User: What is the target, and where does the binder sit?

Expert: It is a nucleotidyltransferase domain-containing protein from Chloroflexota. The site spans helices, strands and loops, with both acidic and hydrophobic patches. All structures and outcomes here are computed predictions, untested by experiment.

User: The target sequence is: MNRDKLWARLRAIAQRIRAAHSGVQDVRVFGSIARGDHVGTSDVDILIILTDAPEQNLPADRIERSLLFYRYFDLPIGVDLLVYTASELEHKTPFLSRIYAESIPL

The starting design, an 85-residue minibinder, is: MLEEAIEKVLENPEKRELALEIVRELLRRILGPEEVAGFSEEELEEYVEPVYYRVAFRVRVGRSTEREERFLRAIDEAIEEVRRQ

Backbone model:
């Protein structure tokens, strides 16, 4: 999948997620795709930011939330998800601060 | 309980080396190799927890490596040990 087609698919997926889940504040890419050095078979790194009071039908467990959103990424390449609330992101380690700063909104 | 389990894993030299290699590999992909090359082992230890969650996700979706699975098992075994205390 070429780079432009991948970005278009990711933006369409992000729109579907935001439309289906009012508690999703932002959907962003990070890692190699955000740096511009992604190769066609590399995994894509996605950050999903939730409001602090997400909709009641979202799981409380972090891994289960990631699995719920994973179903939207019908792509021929691997996708790794990080899901955090806005509060969790503000109290973040240096890791999360760096990821957010380098990420690009979809 | 996860924090205590990570401390137990980091106390075992072989498990610690596995954990740090997994952390380096995933951080290189996320932050780029040049930045990660500058991290001390103590700095890498601070990332074991977020990397654990990322590996757990990768295992659940079937995209983990054998080494990532060994890392996850080491942490999960330590969690069980902490729970029994």
């Amino acid at each position: 999948m070429n780079r432009d087609k991948l970005w278009a698919r990711l933006r369409a997926i992000a729109q579907r997620i935001r439309a289906a889940h009012s508690g999703v504040q932002d959907v962003r890419v990070f890692g190699s795709i955000a740096r511009g050095d992604h190769v066609g078979t590399s995994d894509v790194d996605i950050l999903i930011i939730l409001t602090d009071a997400p909709e009641q039908n979202l799981p409380a467990d972090r891994i289960e939330r990631s699995l719920l959103f994973y179903r939207y990424f019908d792509l021929p390449i691997g996708v790794d998800l990080l899901v955090y609330t806005a509060s969790e992101l503000e109290h973040k380690t240096p890791f999360l601060s760096r990821i957010y700063a380098e990420s690009i909104p979809l | 309980m996860l924090e205590e389990a990570i401390e137990k894993v980091l106390e075992n030299p072989e498990k610690r080396e596995l954990a740090l290699e997994i952390v380096r590999e995933l951080l290189r992909r996320i932050l780029g190799p040049e930045e990660v090359a500058g991290f001390s082992e103590e700095e890498l230890e601070e990332y074991v927890e977020p990397v654990y969650y990322r590996v757990a996700f990768r295992v659940r979706v079937g995209r983990s490596t054998e080494r990532e699975e060994r890392f996850l098992r080491a942490i999960d075994e330590a969690i069980e040990e902490v729970r029994r205390q």

Each variant is compared with the best so far, the parent sequence. Do the binder edits Glu35→Asp and Arg58→Gln favour or disfavour binding?

Expert: They are predicted to do neither, so the parent sequence stays. Asp35, in a loop, keeps the salt bridge to target Arg98. Gln58, in helix 3, trades salt bridges with target Asp43 and Asp80 for hydrogen bonds to Asp80 and the Val79 backbone. Binder Arg63 loses its own links to Val79 and Asp80, so gains and losses may cancel.

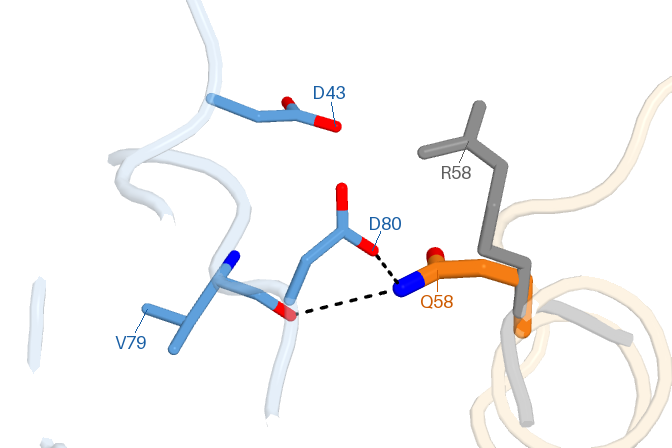
Arg58→Gln beside target Asp43, Val79 and Asp80, with the old side chain gray, the new one orange and target residues blue. Dashes in these pictures mark polar contacts in a single prediction; only those that persist from model to model count as bonds in the text.

User: What does Glu35→Asn do to binding?

Expert: Improvement, as predicted, and this becomes the parent sequence. The salt bridge to target Arg98 gives way to a faint contact, while binder Tyr47 gains packing against target Pro94. These changes do not clearly explain the gain.

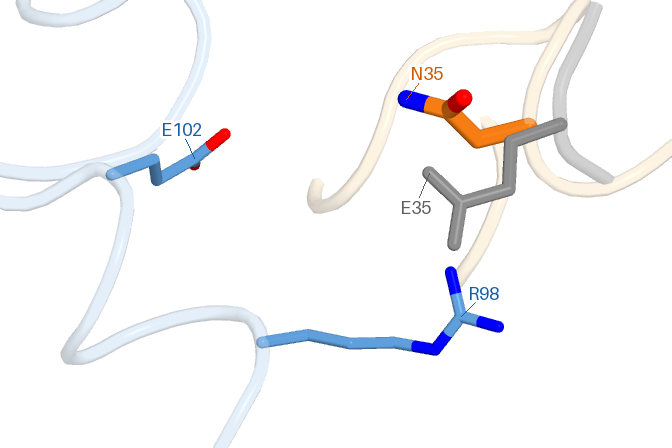
Glu35→Asn with target Arg98 and Glu102.

User: Do Arg54→Tyr and Val61→Thr make the binder stickier?

Expert: Yes, it is predicted to be stickier, and both edits carry forward. In helix 3, Arg54 forms salt bridges with target Asp45 and Asp80. Tyr54 hydrogen-bonds to them instead, and its ring also rests on target Leu82. Thr61 lies against target Tyr70, as valine does. The pair shares the credit.

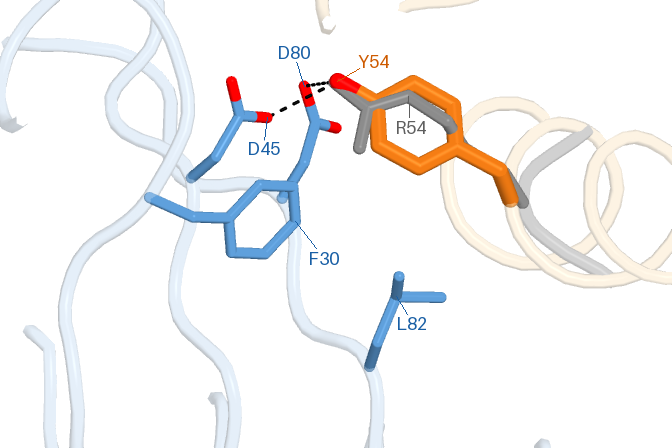
Arg54→Tyr among target Phe30, Asp45, Asp80 and Leu82.

User: Evaluate Arg60→Ser with Arg63→Phe: better, worse or equivalent?

Expert: A far worse binder in the prediction. Ser60 still touches target Leu67 but loses the salt bridge to Glu64. Phe63, in the loop after helix 3, leans on target Gly78, giving up salt bridges to Asp43 and Asp80 and a hydrogen bond to the Val79 backbone. Either edit could be responsible.

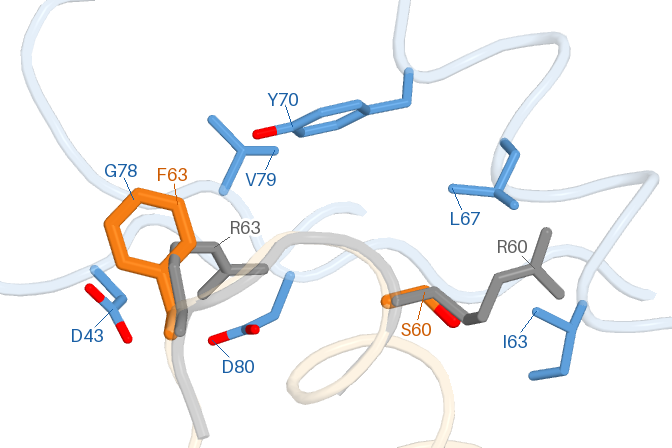
Arg60→Ser and Arg63→Phe near target Asp43, Leu67, Gly78, Val79 and Asp80.

User: Does Arg58→Lys favour or disfavour binding?

Expert: It is predicted to disfavour binding. Arginine pairs with target Asp43 and Asp80, whereas lysine only grazes Asp80. Positive charge alone seems insufficient, perhaps because lysine has less reach and fewer ways to donate hydrogen bonds.

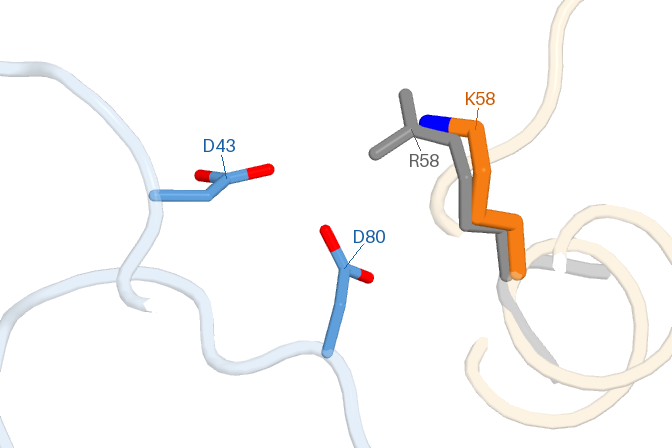
Arg58→Lys with target Asp43 and Asp80.

User: How would you sum up Tyr54→Asn?

Expert: A predicted decline. Asparagine loses the hydrogen bonds to target Asp45 and Asp80 and hardly reaches Asp80 or Leu82. It is polar, but probably too short.

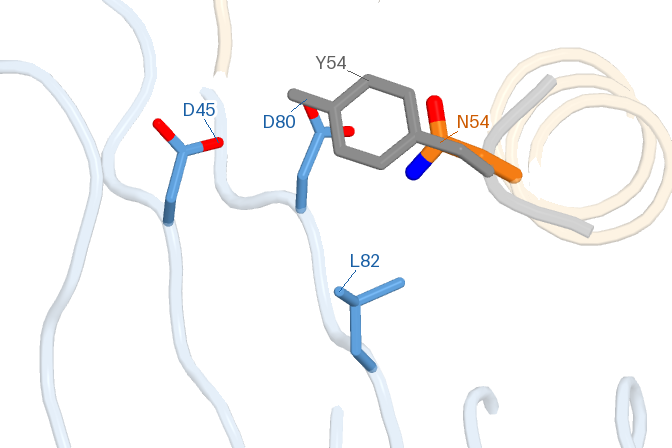
Tyr54→Asn with target Asp45, Asp80 and Leu82.

User: Is the binder stickier with Tyr54→His?

Expert: No, it is predicted to be far less sticky. Histidine keeps ring contact with target Asp80 and Leu82 but loses the hydrogen bonds to the aspartates, suggesting that tyrosine's hydroxyl matters. The contacts leave unclear why it fares worse than asparagine.

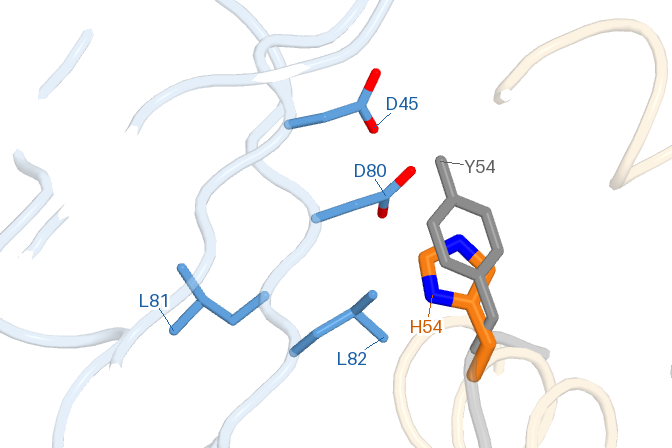
Tyr54→His near target Asp45, Asp80, Leu81 and Leu82.

User: Is the variant with Phe57→Met and Arg60→Met better, worse or equivalent?

Expert: Much worse, by prediction. In helix 3, Phe57 nestles among target Ser66, Leu67, Tyr70, Asp80 and Leu81, and methionine keeps all but Asp80. Met60 retains target Leu67 but cannot form the salt bridge to Glu64. The lost ring, the lost charge or both may be to blame.

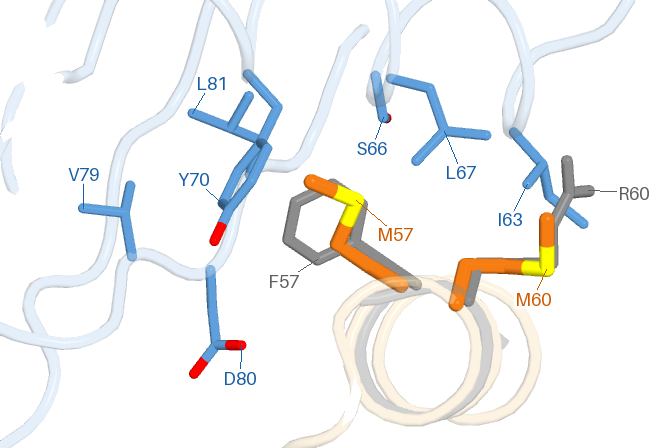
Phe57→Met and Arg60→Met near target Ser66, Leu67, Tyr70, Asp80 and Leu81.

User: Does Arg63→Met help or hinder binding?

Expert: It is predicted to hinder binding greatly. Methionine lies against target Gly78 and Val79, but the salt bridges to Asp43 and Asp80 and the hydrogen bond to the Val79 backbone disappear. Nonpolar contact appears a poor substitute here.

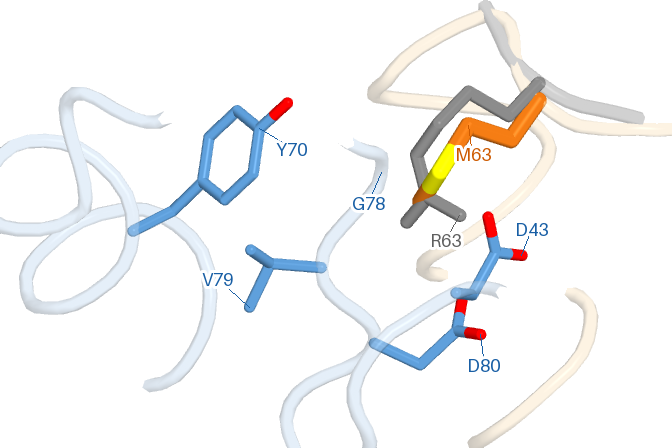
Arg63→Met near target Asp43, Gly78, Val79 and Asp80.

User: Briefly, what follows from Tyr54→Lys with Phe57→Val?

Expert: A decline in predicted binding. Lys54 forms salt bridges with target Asp45 and Asp80 but loses Leu82. The small Val57 only brushes target Ile63, Ser66 and Leu67, leaving Tyr70 and Leu81 behind. Both edits remove aromatic packing, and their effects cannot be separated.

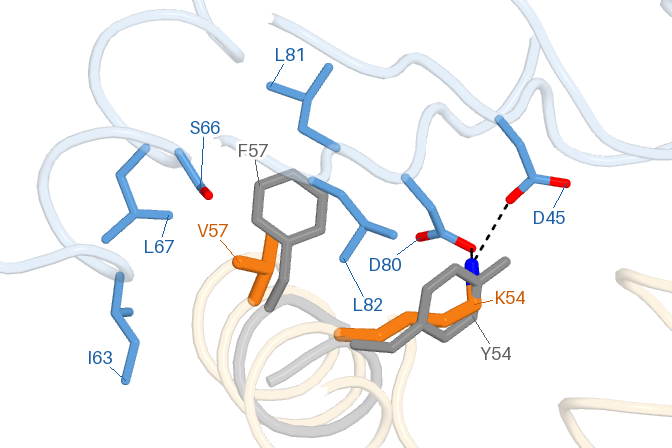
Tyr54→Lys and Phe57→Val near target Asp45, Ile63, Leu67, Asp80 and Leu82.

User: Do Leu27→Ile and Thr61→Ser make it stickier?

Expert: No, the prediction is far less sticky. Ile27, in helix 2, still meets target Phe95, and Ser61 still meets target Tyr70. Elsewhere, binder Ile30 shifts from Phe95 to Ile99, and binder Phe39 and Tyr47 lose interactions with Arg98, while binder Leu31 and Asn35 gain contacts. The fit may be disturbed, but no clear cause emerges.

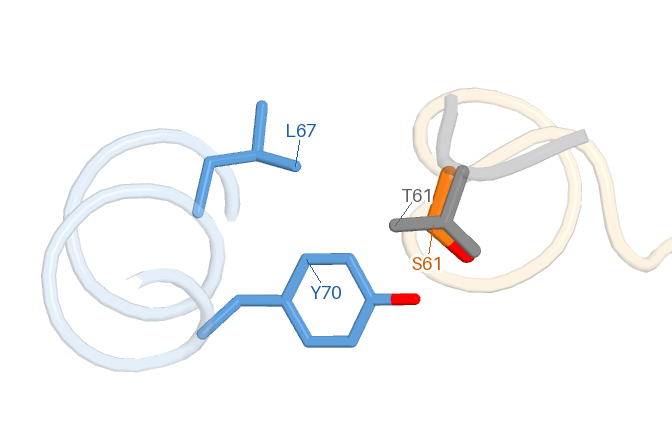
Thr61→Ser with target Leu67 and Tyr70.

User: Evaluate Pro50→Gly: better, worse or equivalent?

Expert: A better binder in the prediction, and the new parent sequence. Proline, in helix 3, rests on target Phe95, which glycine scarcely touches, but binder Tyr54 gains contact with target Phe30. Removing the rigid proline may let the helix settle differently.

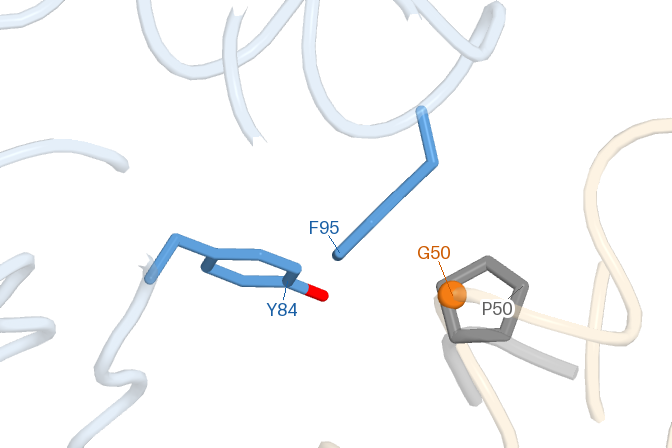
Pro50→Gly with target Tyr84 and Phe95.

User: Does Tyr54→Arg favour or disfavour binding?

Expert: It disfavours predicted binding. Restoring the original arginine brings back salt bridges to target Asp45 and Asp80 but sacrifices packing on Phe30 and Leu82. This single edit suggests that hydrogen bonding combined with a ring suits the spot better than charge.

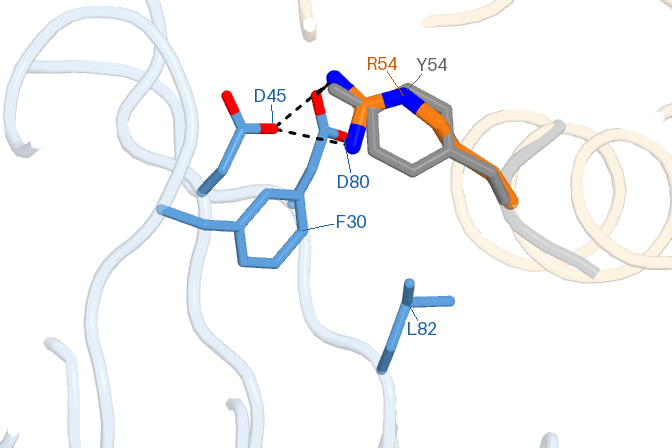
Tyr54→Arg among target Phe30, Asp45, Asp80 and Leu82.

User: What is the binding consequence of Arg63→Lys?

Expert: Essentially none is predicted, so the parent sequence stays. Lysine loses the salt bridge to target Asp43, apparently at little cost, while keeping the one to Asp80 and the hydrogen bond to the Val79 backbone.

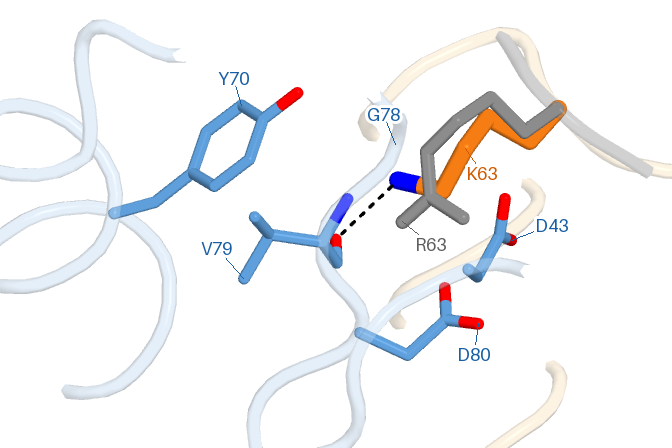
Arg63→Lys near target Asp43, Val79 and Asp80.

User: Does Ile75→Leu make the binder stickier?

Expert: No, it is predicted to be about equally sticky, and the edit is not kept. This is a conservative swap in helix 4, where neither side chain makes lasting contact with the target.

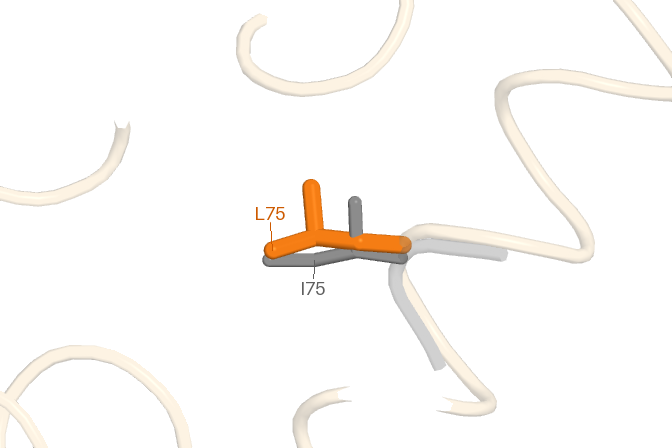
Ile75→Leu, with no target residue close enough to be drawn.

User: Is Arg63→Gln better, worse or equivalent?

Expert: Equivalent in the prediction, so arginine stays. Glutamine gives up the salt bridges to target Asp43 and Asp80 but still hydrogen-bonds to the Val79 backbone. Arginine, lysine and glutamine share that bond and methionine lacks it, so it probably matters more than charge.

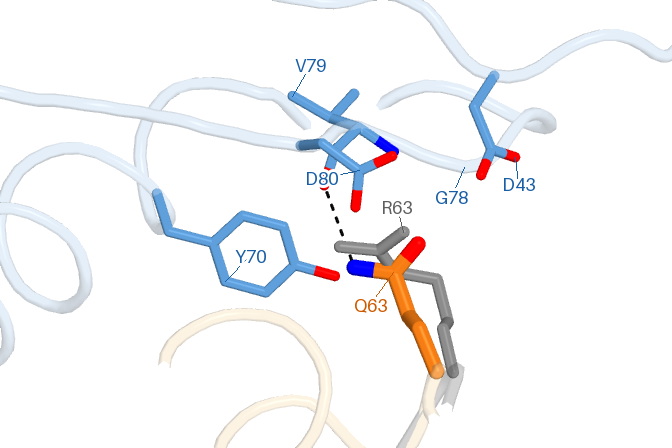
Arg63→Gln near target Asp43, Val79 and Asp80.

User: Does Asn35→Asp favour or disfavour binding?

Expert: It is predicted to do neither, and asparagine stays. Aspartate turns a faint contact with target Arg98 into a salt bridge. That bridge seems to add little, and removing it is unlikely to explain asparagine's earlier gain over glutamate.

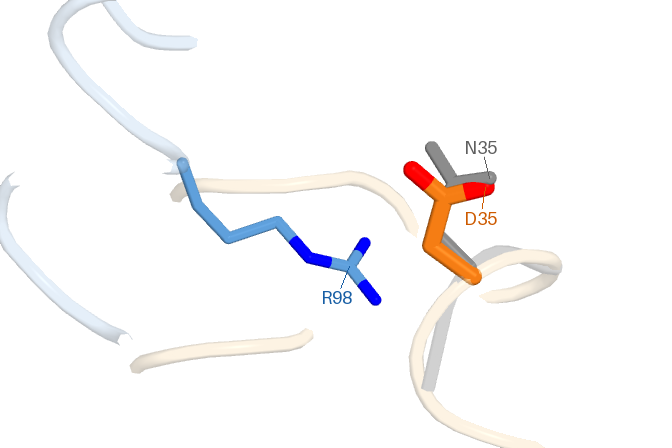
Asn35→Asp with target Arg98.

User: How would you sum up Tyr54→Arg with Arg63→Glu?

Expert: A large predicted decline. Arg54 again pairs with target Asp45 and Asp80 while losing Phe30 and Leu82. Glu63 keeps no stable target contact: it cannot donate a hydrogen bond to Val79, and the aspartates probably repel it. Since Tyr54→Arg alone costs less, glutamate likely adds to the loss.

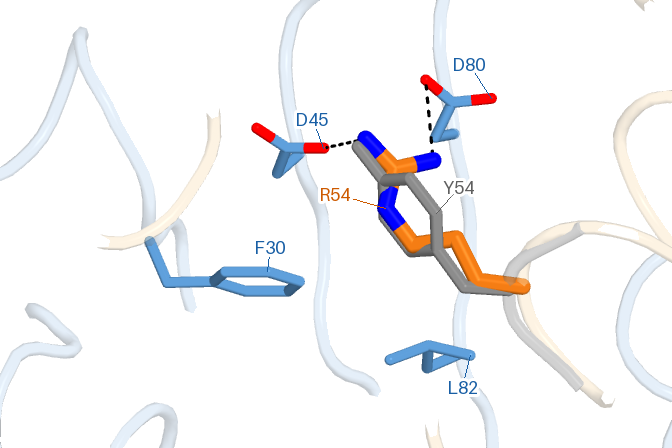
Tyr54→Arg with target Phe30, Asp45, Asp80 and Leu82.

User: Which design is best overall?

Expert: The one carrying Glu35→Asn, Pro50→Gly, Arg54→Tyr and Val61→Thr. It is predicted to bind far better than the starting design, with a confidently modelled interface.

Its sequence is: MLEEAIEKVLENPEKRELALEIVRELLRRILGPENVAGFSEEELEEYVEGVYYYVAFRVRTGRSTEREERFLRAIDEAIEEVRRQ

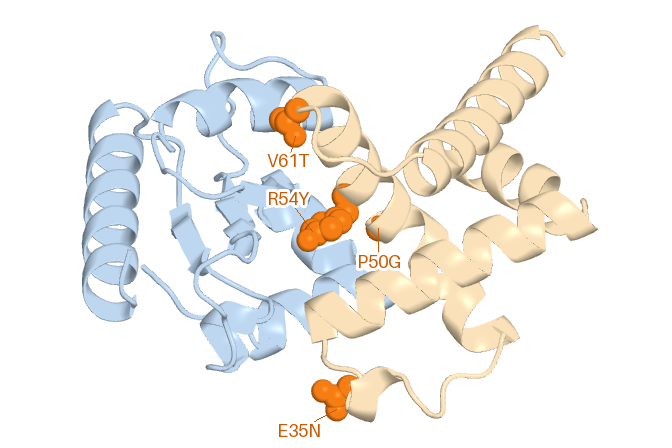
The final complex, with the target pale blue, the binder pale orange and side chains that differ from the start as orange spheres.

User: What does this target want from a binder?

Expert: The predictions favour hydrogen-bond donors facing its acidic patch, with aromatic packing alongside. Binder position 54 prefers tyrosine, which reaches target Asp45 and Asp80 while covering Phe30 and Leu82. Position 58 prefers arginine to lysine against target Asp43 and Asp80. Position 63 appears to need a donor for the target's Val79 backbone, and arginine, lysine and glutamine all serve.

Binder Phe57, Arg60 and Thr61 hold the target helix bearing Glu64, Leu67 and Tyr70, while binder Leu27, Ile30 and Tyr47 cover target Phe95. These look worth keeping, though they are tested only in paired edits or not at all. Glycine is favoured over proline at binder position 50, and asparagine or aspartate suits position 35.

The predictions argue against nonpolar or acidic side chains at binder position 63, and against asparagine, histidine or a positive charge in place of Tyr54. They also discourage adding a salt bridge at the expense of good packing.